Client: The target is a DUF2442 domain-containing protein from the Terrabacteria group.

Target sequence: MTISTSSDALAHPRAATVTVEASSLRVAVEDGREISVPLAWFDWLAKATDDQRRDFTLIGGGAGIWWEALDDGISVPRLFGLPEDI

Starting nanobody, numbered sequentially: QVQLQESGGGLVQPGGSLRLSCAASGFTISNYNMRWYRQAPGEEREFVAFIVKHHGLLNYADSVKGRFTISRDNGKNTLYLQMNSLKPEDTAVYFCVARLPSGGYSWGQGTQVTVSS

Backbone model:
Amino acid sequence: MTISTSSDALAHPRAATVTVEASSLRVAVEDGREISVPLAWFDWLAKATDDQRRDFTLIGGGAGIWWEALDDGISVPRLFGLPEDI
Amino acid sequence: QVQLQESGGGLVQPGGSLRLSCAASGFTISNYNMRWYRQAPGEEREFVAFIVKHHGLLNYADSVKGRFTISRDNGKNTLYLQMNSLKPEDTAVYFCVARLPSGGYSWGQGTQVTVSS
Repeated sequence: MTISTSSDALAHPRAATVTVEASSLRVAVEDGREISVPLAWFDWLAKATDDQRRDFTLIGGGAGIWWEALDDGISVPRLFGLPEDI
Repeated sequence: QVQLQESGGGLVQPGGSLRLSCAASGFTISNYNMRWYRQAPGEEREFVAFIVKHHGLLNYADSVKGRFTISRDNGKNTLYLQMNSLKPEDTAVYFCVARLPSGGYSWGQGTQVTVSS
């Protein structure tokens, strides 16, 4: 039995739930962590309408949050100060 | 003037590999969302993969995930598509695509990939 699996999961966070709030983006990660960041960090998202902000998909198994209509996205590992991954 | 020039296409047997290149001129590739699309005869253009400007977030079509890898070399201003484990259904013209600031797209001329025994 190996016990390194949860350490690998912490290094490769994947979004389970993404919630767009009035001024923030809340991301619940599959490993149990949660982070909330200002929408203003992402000017392309901050300029968008509420409907556009909510129209996202998860990509790379949750490694990314993608807004097709805005042609941009957010790396989930990068929110935690980690290198981007797939 | 923005230009994209694909190369590296060819005839390959099933299970083989090819590496496509897309040389960009007239703009700095890392400042733009870049994509690969493909089009088989009689079909609509199909998304293959993208890489997002600056931070490099990646995405792949389900049909190529695990077999294809998109990358860029900012020093050479070149986009790549490494295609492994090629199948006959991968036969298509492959296009390098940049999303312009105007909201439009700039397309390369395409490079033919043929997977056949």

Consultant: All structures and binding changes here come from computer predictions of each variant's interface, not from measurements.

Client: What happens with Asn33→Leu and His55→Tyr in the nanobody?

Consultant: Computed binding goes down, and the mutant has no reliable docking position. In the parent sequence, Asn33 in CDR1 hydrogen-bonds to the target's Asp71, while His55 in CDR2 rests against its Glu84. Leucine cannot make those hydrogen bonds, though either change could be responsible.

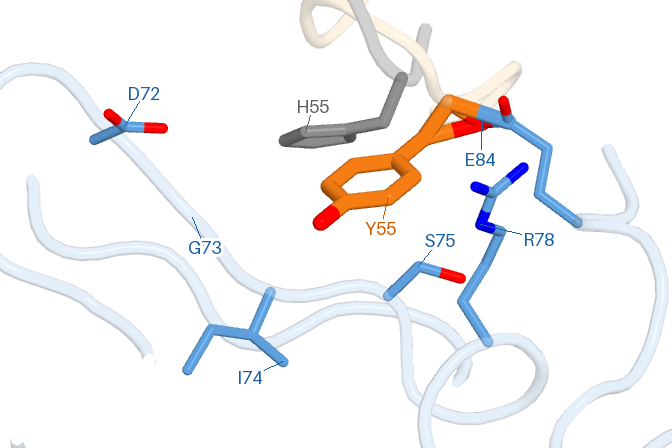
His55→Tyr near target Arg78 and Glu84, with the old side chain gray, the new one orange and target residues blue. Only one of the repeated predictions is pictured each time, with dashes for its possible hydrogen bonds; the text follows the consensus of the predictions, so the two can differ.

Client: And Asn33→His with His55→Lys?

Consultant: This pair is predicted to destabilize the complex, again leaving the binding arrangement uncertain. Lysine might suit the acidic target surface nearby, but histidine may be too bulky to replace Asn33 beside target Asp71. Their effects cannot be separated.

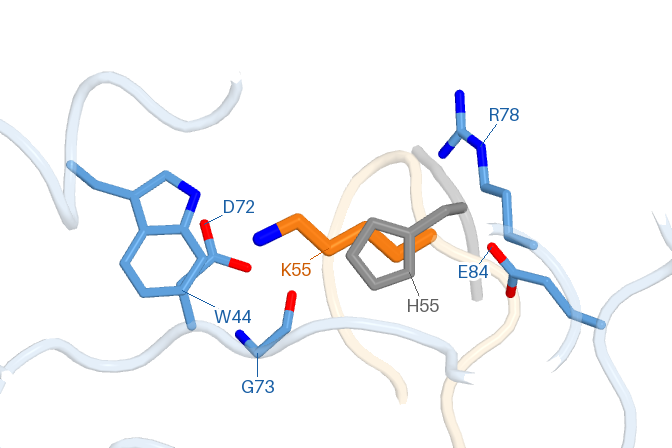
His55→Lys, laid onto the parent's pose, near target Asp72 and Glu84.

Client: What about Asn33→Thr with Gly56→Asn?

Consultant: Computed binding goes up, and both changes enter the parent sequence. Thr33 gives up the hydrogen bonds to target Asp71 and leans on target Trp66. The binder's Lys53 now engages Asp71 through a salt bridge and a hydrogen bond to its backbone. Asn56 in CDR2 keeps glycine's backbone hydrogen bond to target Glu84. The new lysine contacts may explain the gain, but neither change can claim it alone.

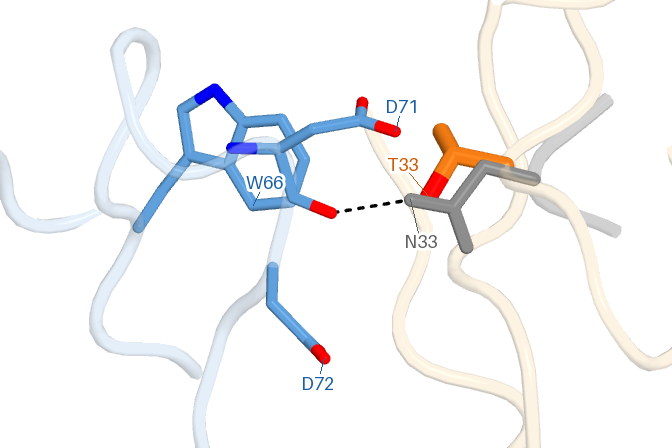
Asn33→Thr beside target Trp66, Asp71 and Asp72.

Client: How does Phe50→Tyr fare?

Consultant: It is predicted to be harmful. This CDR2 ring lies against the target's Ile59 and Trp66. Tyrosine keeps that packing and adds a hydrogen bond to Trp66, while the binder's Leu57 loses touch with target Gly73. Perhaps a hydroxyl costs more to accommodate on this hydrophobic patch than its bond repays.

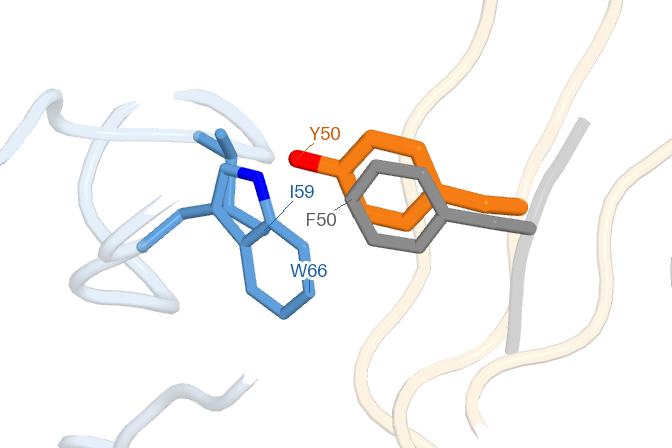
Phe50→Tyr beside target Ile59 and Trp66.

Client: What do Leu57→Asp and Leu58→Gly do?

Consultant: Computed binding drops sharply, and no dependable complex emerges. In the parent, Leu57 in CDR2 covers target Ile59, Gly64, Gly73 and Ile74, whereas Leu58 only grazes Ile59. Aspartate would bring charge onto a largely nonpolar surface, and glycine could loosen the binder's backbone.

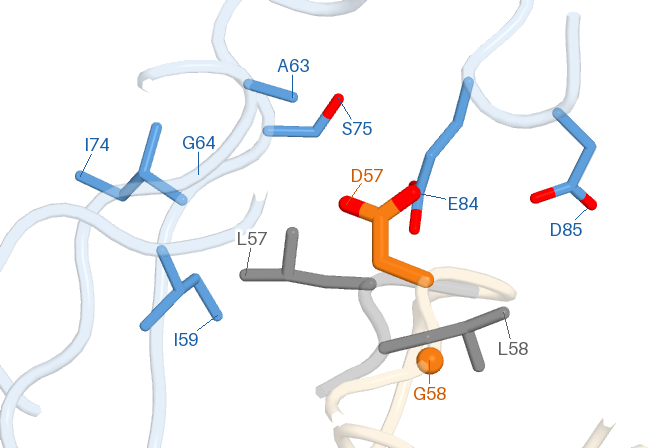
Leu57→Asp and Leu58→Gly, laid onto the parent's pose, near target Ile59, Gly64 and Ile74.

Client: And Phe50→Gln with Asn56→Tyr?

Consultant: Together they are predicted to destabilize the complex. Gln50 still meets target Trp66 but no longer Ile59, and the binder's Arg35 loses its salt bridge to target Asp71. Tyr56 keeps the backbone bond and adds packing against target Glu84 and Ile86, apparently too little to compensate.

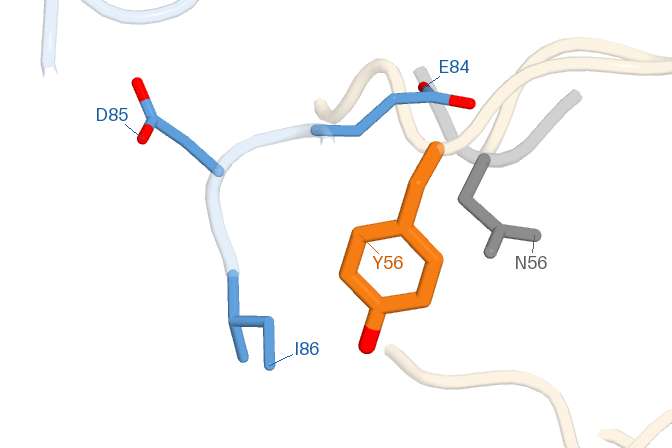
Asn56→Tyr near target Glu84, Asp85 and Ile86.

Client: What is the prediction for Thr33→Ile and Phe50→Asp?

Consultant: The pair is predicted to be very harmful, with no trustworthy placement on the target. Both parent residues touch target Trp66. Aspartate replaces a hydrophobic ring with a charge, and isoleucine adds bulk while removing a hydroxyl, so either could spoil that contact.

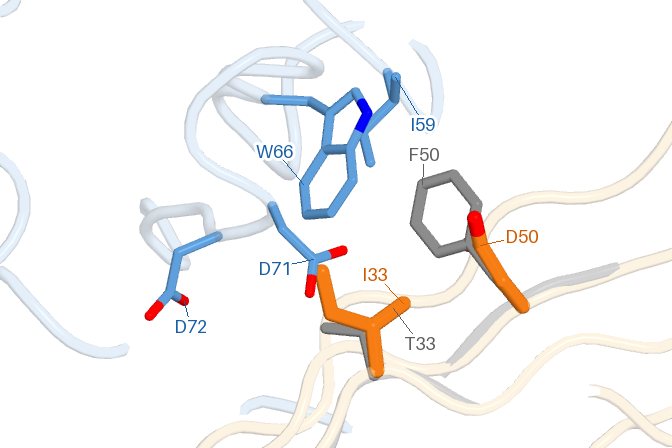
Thr33→Ile and Phe50→Asp, laid onto the parent's pose, around target Ile59, Trp66 and Asp71.

Client: How about Phe50→Leu with Val52→Trp?

Consultant: Computed binding falls steeply, and the docking becomes uncertain. Val52 in CDR2 normally sits against target Trp66 and Asp72, and tryptophan may simply not fit there. Leucine also reshapes the neighboring contact with Trp66. Keeping both positions hydrophobic is evidently not enough.

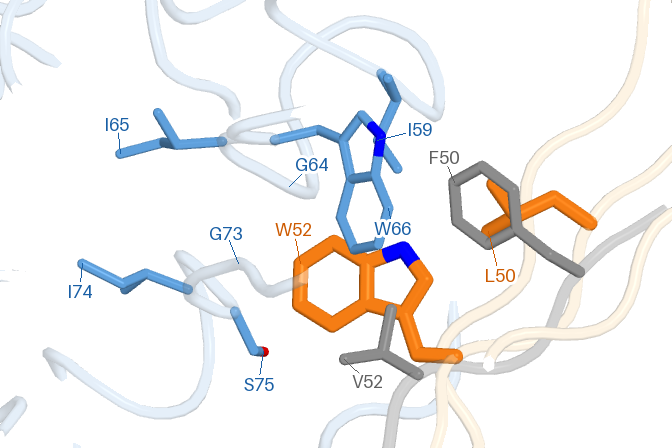
Val52→Trp and Phe50→Leu near target Ile59, Trp66 and Ile74.

Client: What does Leu58→Arg do on its own?

Consultant: It is predicted to stabilize the complex, so Arg58 joins the parent sequence. Leucine only brushed target Ile59; arginine also reaches Gly60 and Ile86, just as lightly. Elsewhere, the binder's His55 gains contact with target Arg78. These contacts explain little, though a positive charge may suit the target's acidic tail.

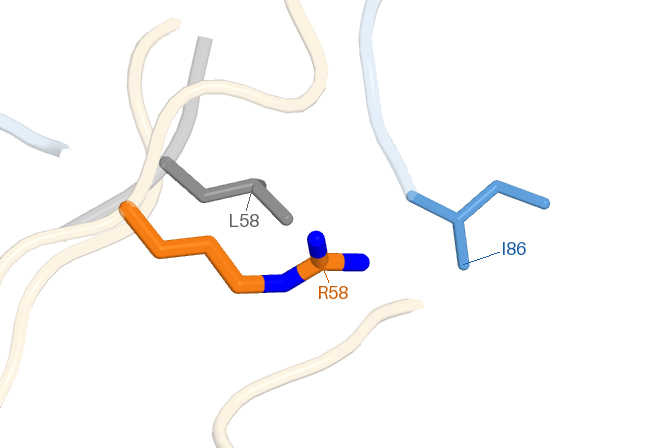
Leu58→Arg near target Ile86.

Client: And Arg35→Phe with Arg99→Lys?

Consultant: Computed binding goes down. Arg35 in CDR1 forms salt bridges with target Glu68 and Asp71, whereas phenylalanine finds no lasting partner. Lys99 in CDR3 preserves arginine's hydrogen bond to the Glu68 backbone and its packing on Asp71. The missing salt bridges seem the likelier cause, despite new hydrogen bonds from the binder's Thr33 and His55.

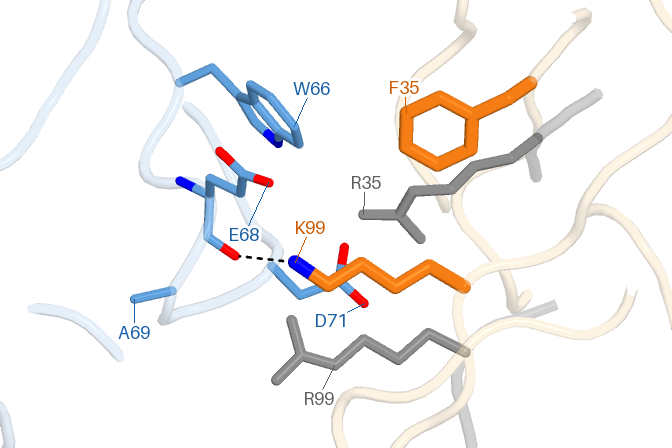
Arg99→Lys and Arg35→Phe near target Glu68 and Asp71.

Client: What about Arg35→Val with Asn56→Gln?

Consultant: These are predicted to destabilize the complex severely. Valine loses the same salt bridges. Gln56 contacts target Glu84 much as asparagine did, although the binder's His55 loses its hydrogen bond there. Both mutants lacking Arg35 suffer, which suggests that the acidic patch needs its charge, though neither isolates it.

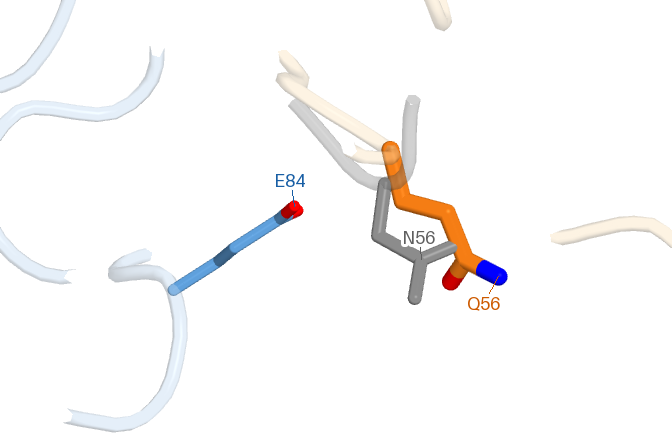
Asn56→Gln beside target Glu84, with the old binder laid onto the new pose.

Client: How do Thr33→Val and Leu57→Trp come out?

Consultant: Computed binding goes down a long way. Val33 keeps the contact with target Trp66 and adds Asp71. Where Leu57 touched target Gly64 and Ser75, tryptophan also spreads over Ile59, Trp66, Gly73, Ile74 and Glu84. The added contacts do not explain the loss; crowding by the large ring or removal of threonine's hydroxyl might.

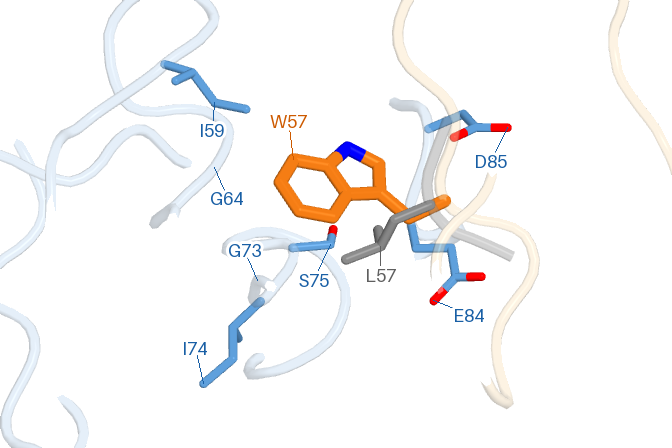
Leu57→Trp near target Ile59, Gly64 and Ser75, with the old binder laid onto the new pose.

Client: And His55→Asn with Arg58→Leu?

Consultant: That is predicted to be harmful. His55 lies against target Arg78 and hydrogen-bonds to Glu84, while the shorter asparagine only skims Gly73 and Glu84. Restoring Leu58 also undoes an earlier predicted gain, so both changes may contribute.

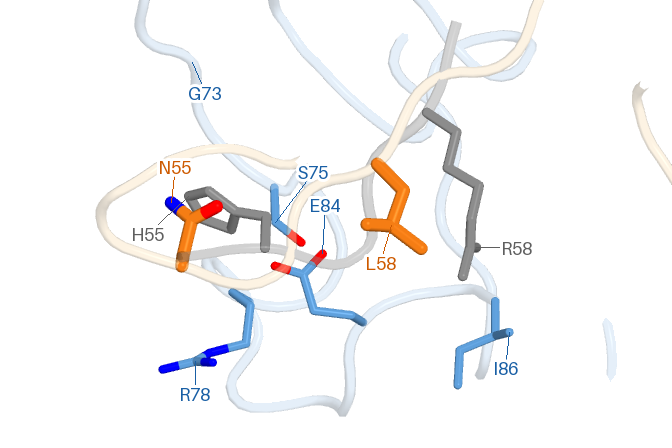
His55→Asn and Arg58→Leu near target Arg78, Glu84 and Ile86.

Client: What happens with Asn59→Val and Arg99→Tyr?

Consultant: A large drop in computed binding follows. Val59 in CDR2 touches the target's Ile59 just as asparagine did. Tyr99, however, makes no persistent contact, giving up the hydrogen bond to the target's Glu68 backbone and the packing on Asp71. That points to a need for a long, basic side chain at 99, without clearing valine.

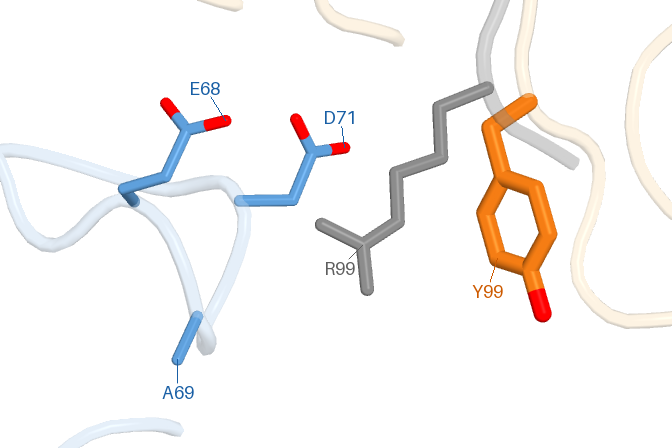
Arg99→Tyr near target Glu68, Ala69 and Asp71.

Client: What about Phe50→Met with His55→Lys?

Consultant: The pair is predicted to be helpful, and the parent sequence takes both. Flexible, nonpolar Met50 stays on target Trp66 while releasing Ile59. Lys55 trades target Arg78 and Glu84 for a salt bridge with Asp72. The binder's Arg99 gains a salt bridge to target Glu68 and Thr33 a hydrogen bond to Asp71, though Arg35 loses its bridge to Asp71. Lys55 also appeared in an unfavorable mutant with His33, so its surroundings seem to matter.

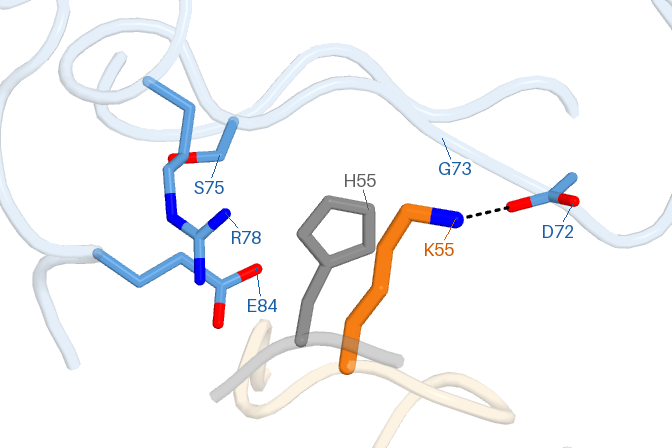
His55→Lys near target Asp72, Arg78 and Glu84.

Client: And Leu57→Phe with Asn59→Phe?

Consultant: Computed binding goes down, and the nanobody shifts on the target. Phe57 leaves target Ile59, Gly64 and Gly73 for Arg78 and Glu84, while Phe59 spreads from Ile59 into the area around Gly64. New contacts form, but the binder's Lys53 and Asn56 lose their hydrogen bonds to target Asp71 and Glu84. The rings may be too large for the original arrangement.

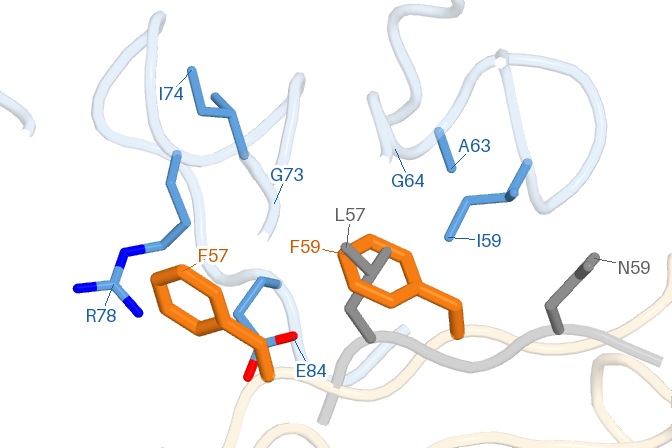
Leu57→Phe and Asn59→Phe near target Ile59, Gly64, Arg78 and Glu84.

Client: How does Asn31→Thr with Asn59→Glu fare?

Consultant: It is predicted to stabilize the complex, and both changes are carried forward. Position 31 in CDR1 has no stable target contact before or after. Glu59 rests on target Ile59 as asparagine did, and the binder's Leu57 loses contact with target Gly73. The contacts do not account for this gain.

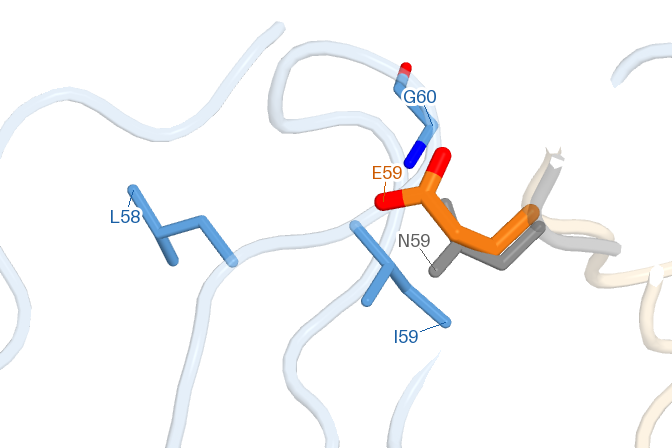
Asn59→Glu beside target Leu58, Ile59 and Gly60.

Client: What do Thr33→Ile and Arg99→Tyr do together?

Consultant: They are predicted to be very harmful, leaving no credible binding arrangement. Isoleucine cannot supply Thr33's hydrogen bond to target Asp71, and tyrosine cannot supply Arg99's salt bridge to target Glu68. Each has already appeared in a strongly unfavorable pair, consistent with this acidic patch needing well-fitted polar partners.

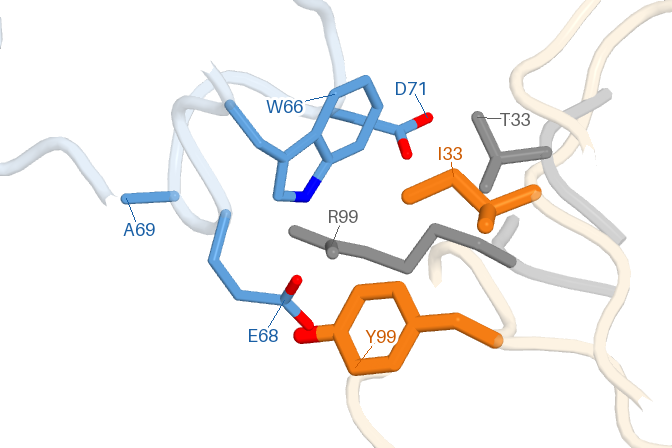
Arg99→Tyr and Thr33→Ile near target Trp66, Glu68 and Asp71.

Client: And Lys55→His with Tyr105→Phe?

Consultant: This is predicted to be harmless but no improvement, so the parent sequence stays. His55 exchanges the salt bridge with target Asp72 for hydrogen bonds to Arg78, Glu84 and the Gly73 backbone. Phe105 in CDR3 loses tyrosine's hydrogen bond to target Glu68. Position 55 seems to have alternative ways of binding, although the two changes could be offsetting each other.

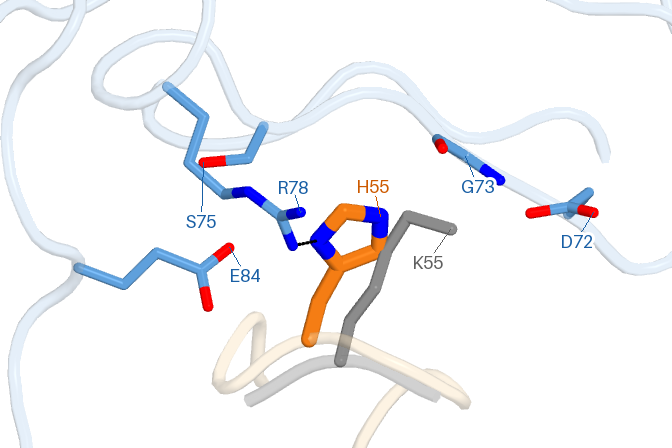
Lys55→His near target Asp72, Gly73, Arg78 and Glu84.

Client: Which design comes out best overall?

Consultant: The one combining Asn31→Thr, Asn33→Thr, Phe50→Met, His55→Lys, Gly56→Asn, Leu58→Arg and Asn59→Glu. Its computed binding is far above the starting nanobody's, and its interface is predicted with confidence.

Its sequence is: QVQLQESGGGLVQPGGSLRLSCAASGFTISTYTMRWYRQAPGEEREFVAMIVKHKNLREYADSVKGRFTISRDNGKNTLYLQMNSLKPEDTAVYFCVARLPSGGYSWGQGTQVTVSS

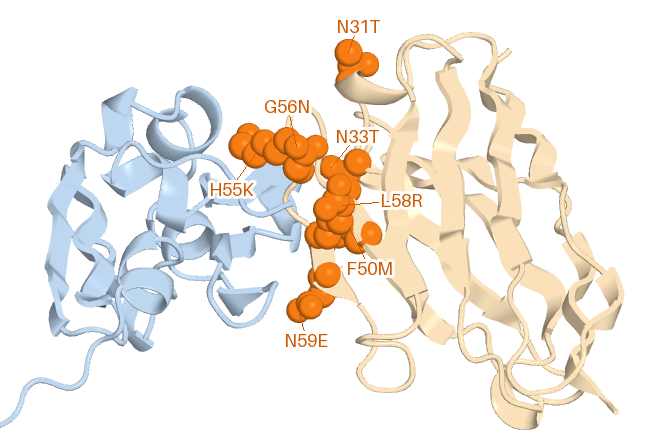
The whole final complex, with the target pale blue, the binder pale orange and side chains that differ from the start as orange spheres.

Client: What does this target want from a binder?

Consultant: The predictions favor basic side chains facing its acidic Glu68, Asp71 and Asp72. In the binder, Arg35 and Arg99 pair with Glu68, Lys53 with Asp71, and Lys55 with Asp72, though histidine looks workable at 55. Small, polar Thr33 both hydrogen-bonds to target Asp71 and touches Trp66.

Beside these charges, they favor moderately sized nonpolar residues: Met50 and Val52 on target Trp66, and Leu57 over target Gly64. At the edge, binder position 56 holds target Glu84 through a backbone hydrogen bond, and arginine is preferred to leucine at 58.

They disfavor removing the positive charge at 35 or 99, polar groups at 50, larger or purely hydrophobic residues at 33, aspartate at 57, and bulky rings at 52 or 57. Most of that evidence comes from paired changes, so individual preferences remain tentative. On this surface, extra contacts alone do not reliably raise predicted binding.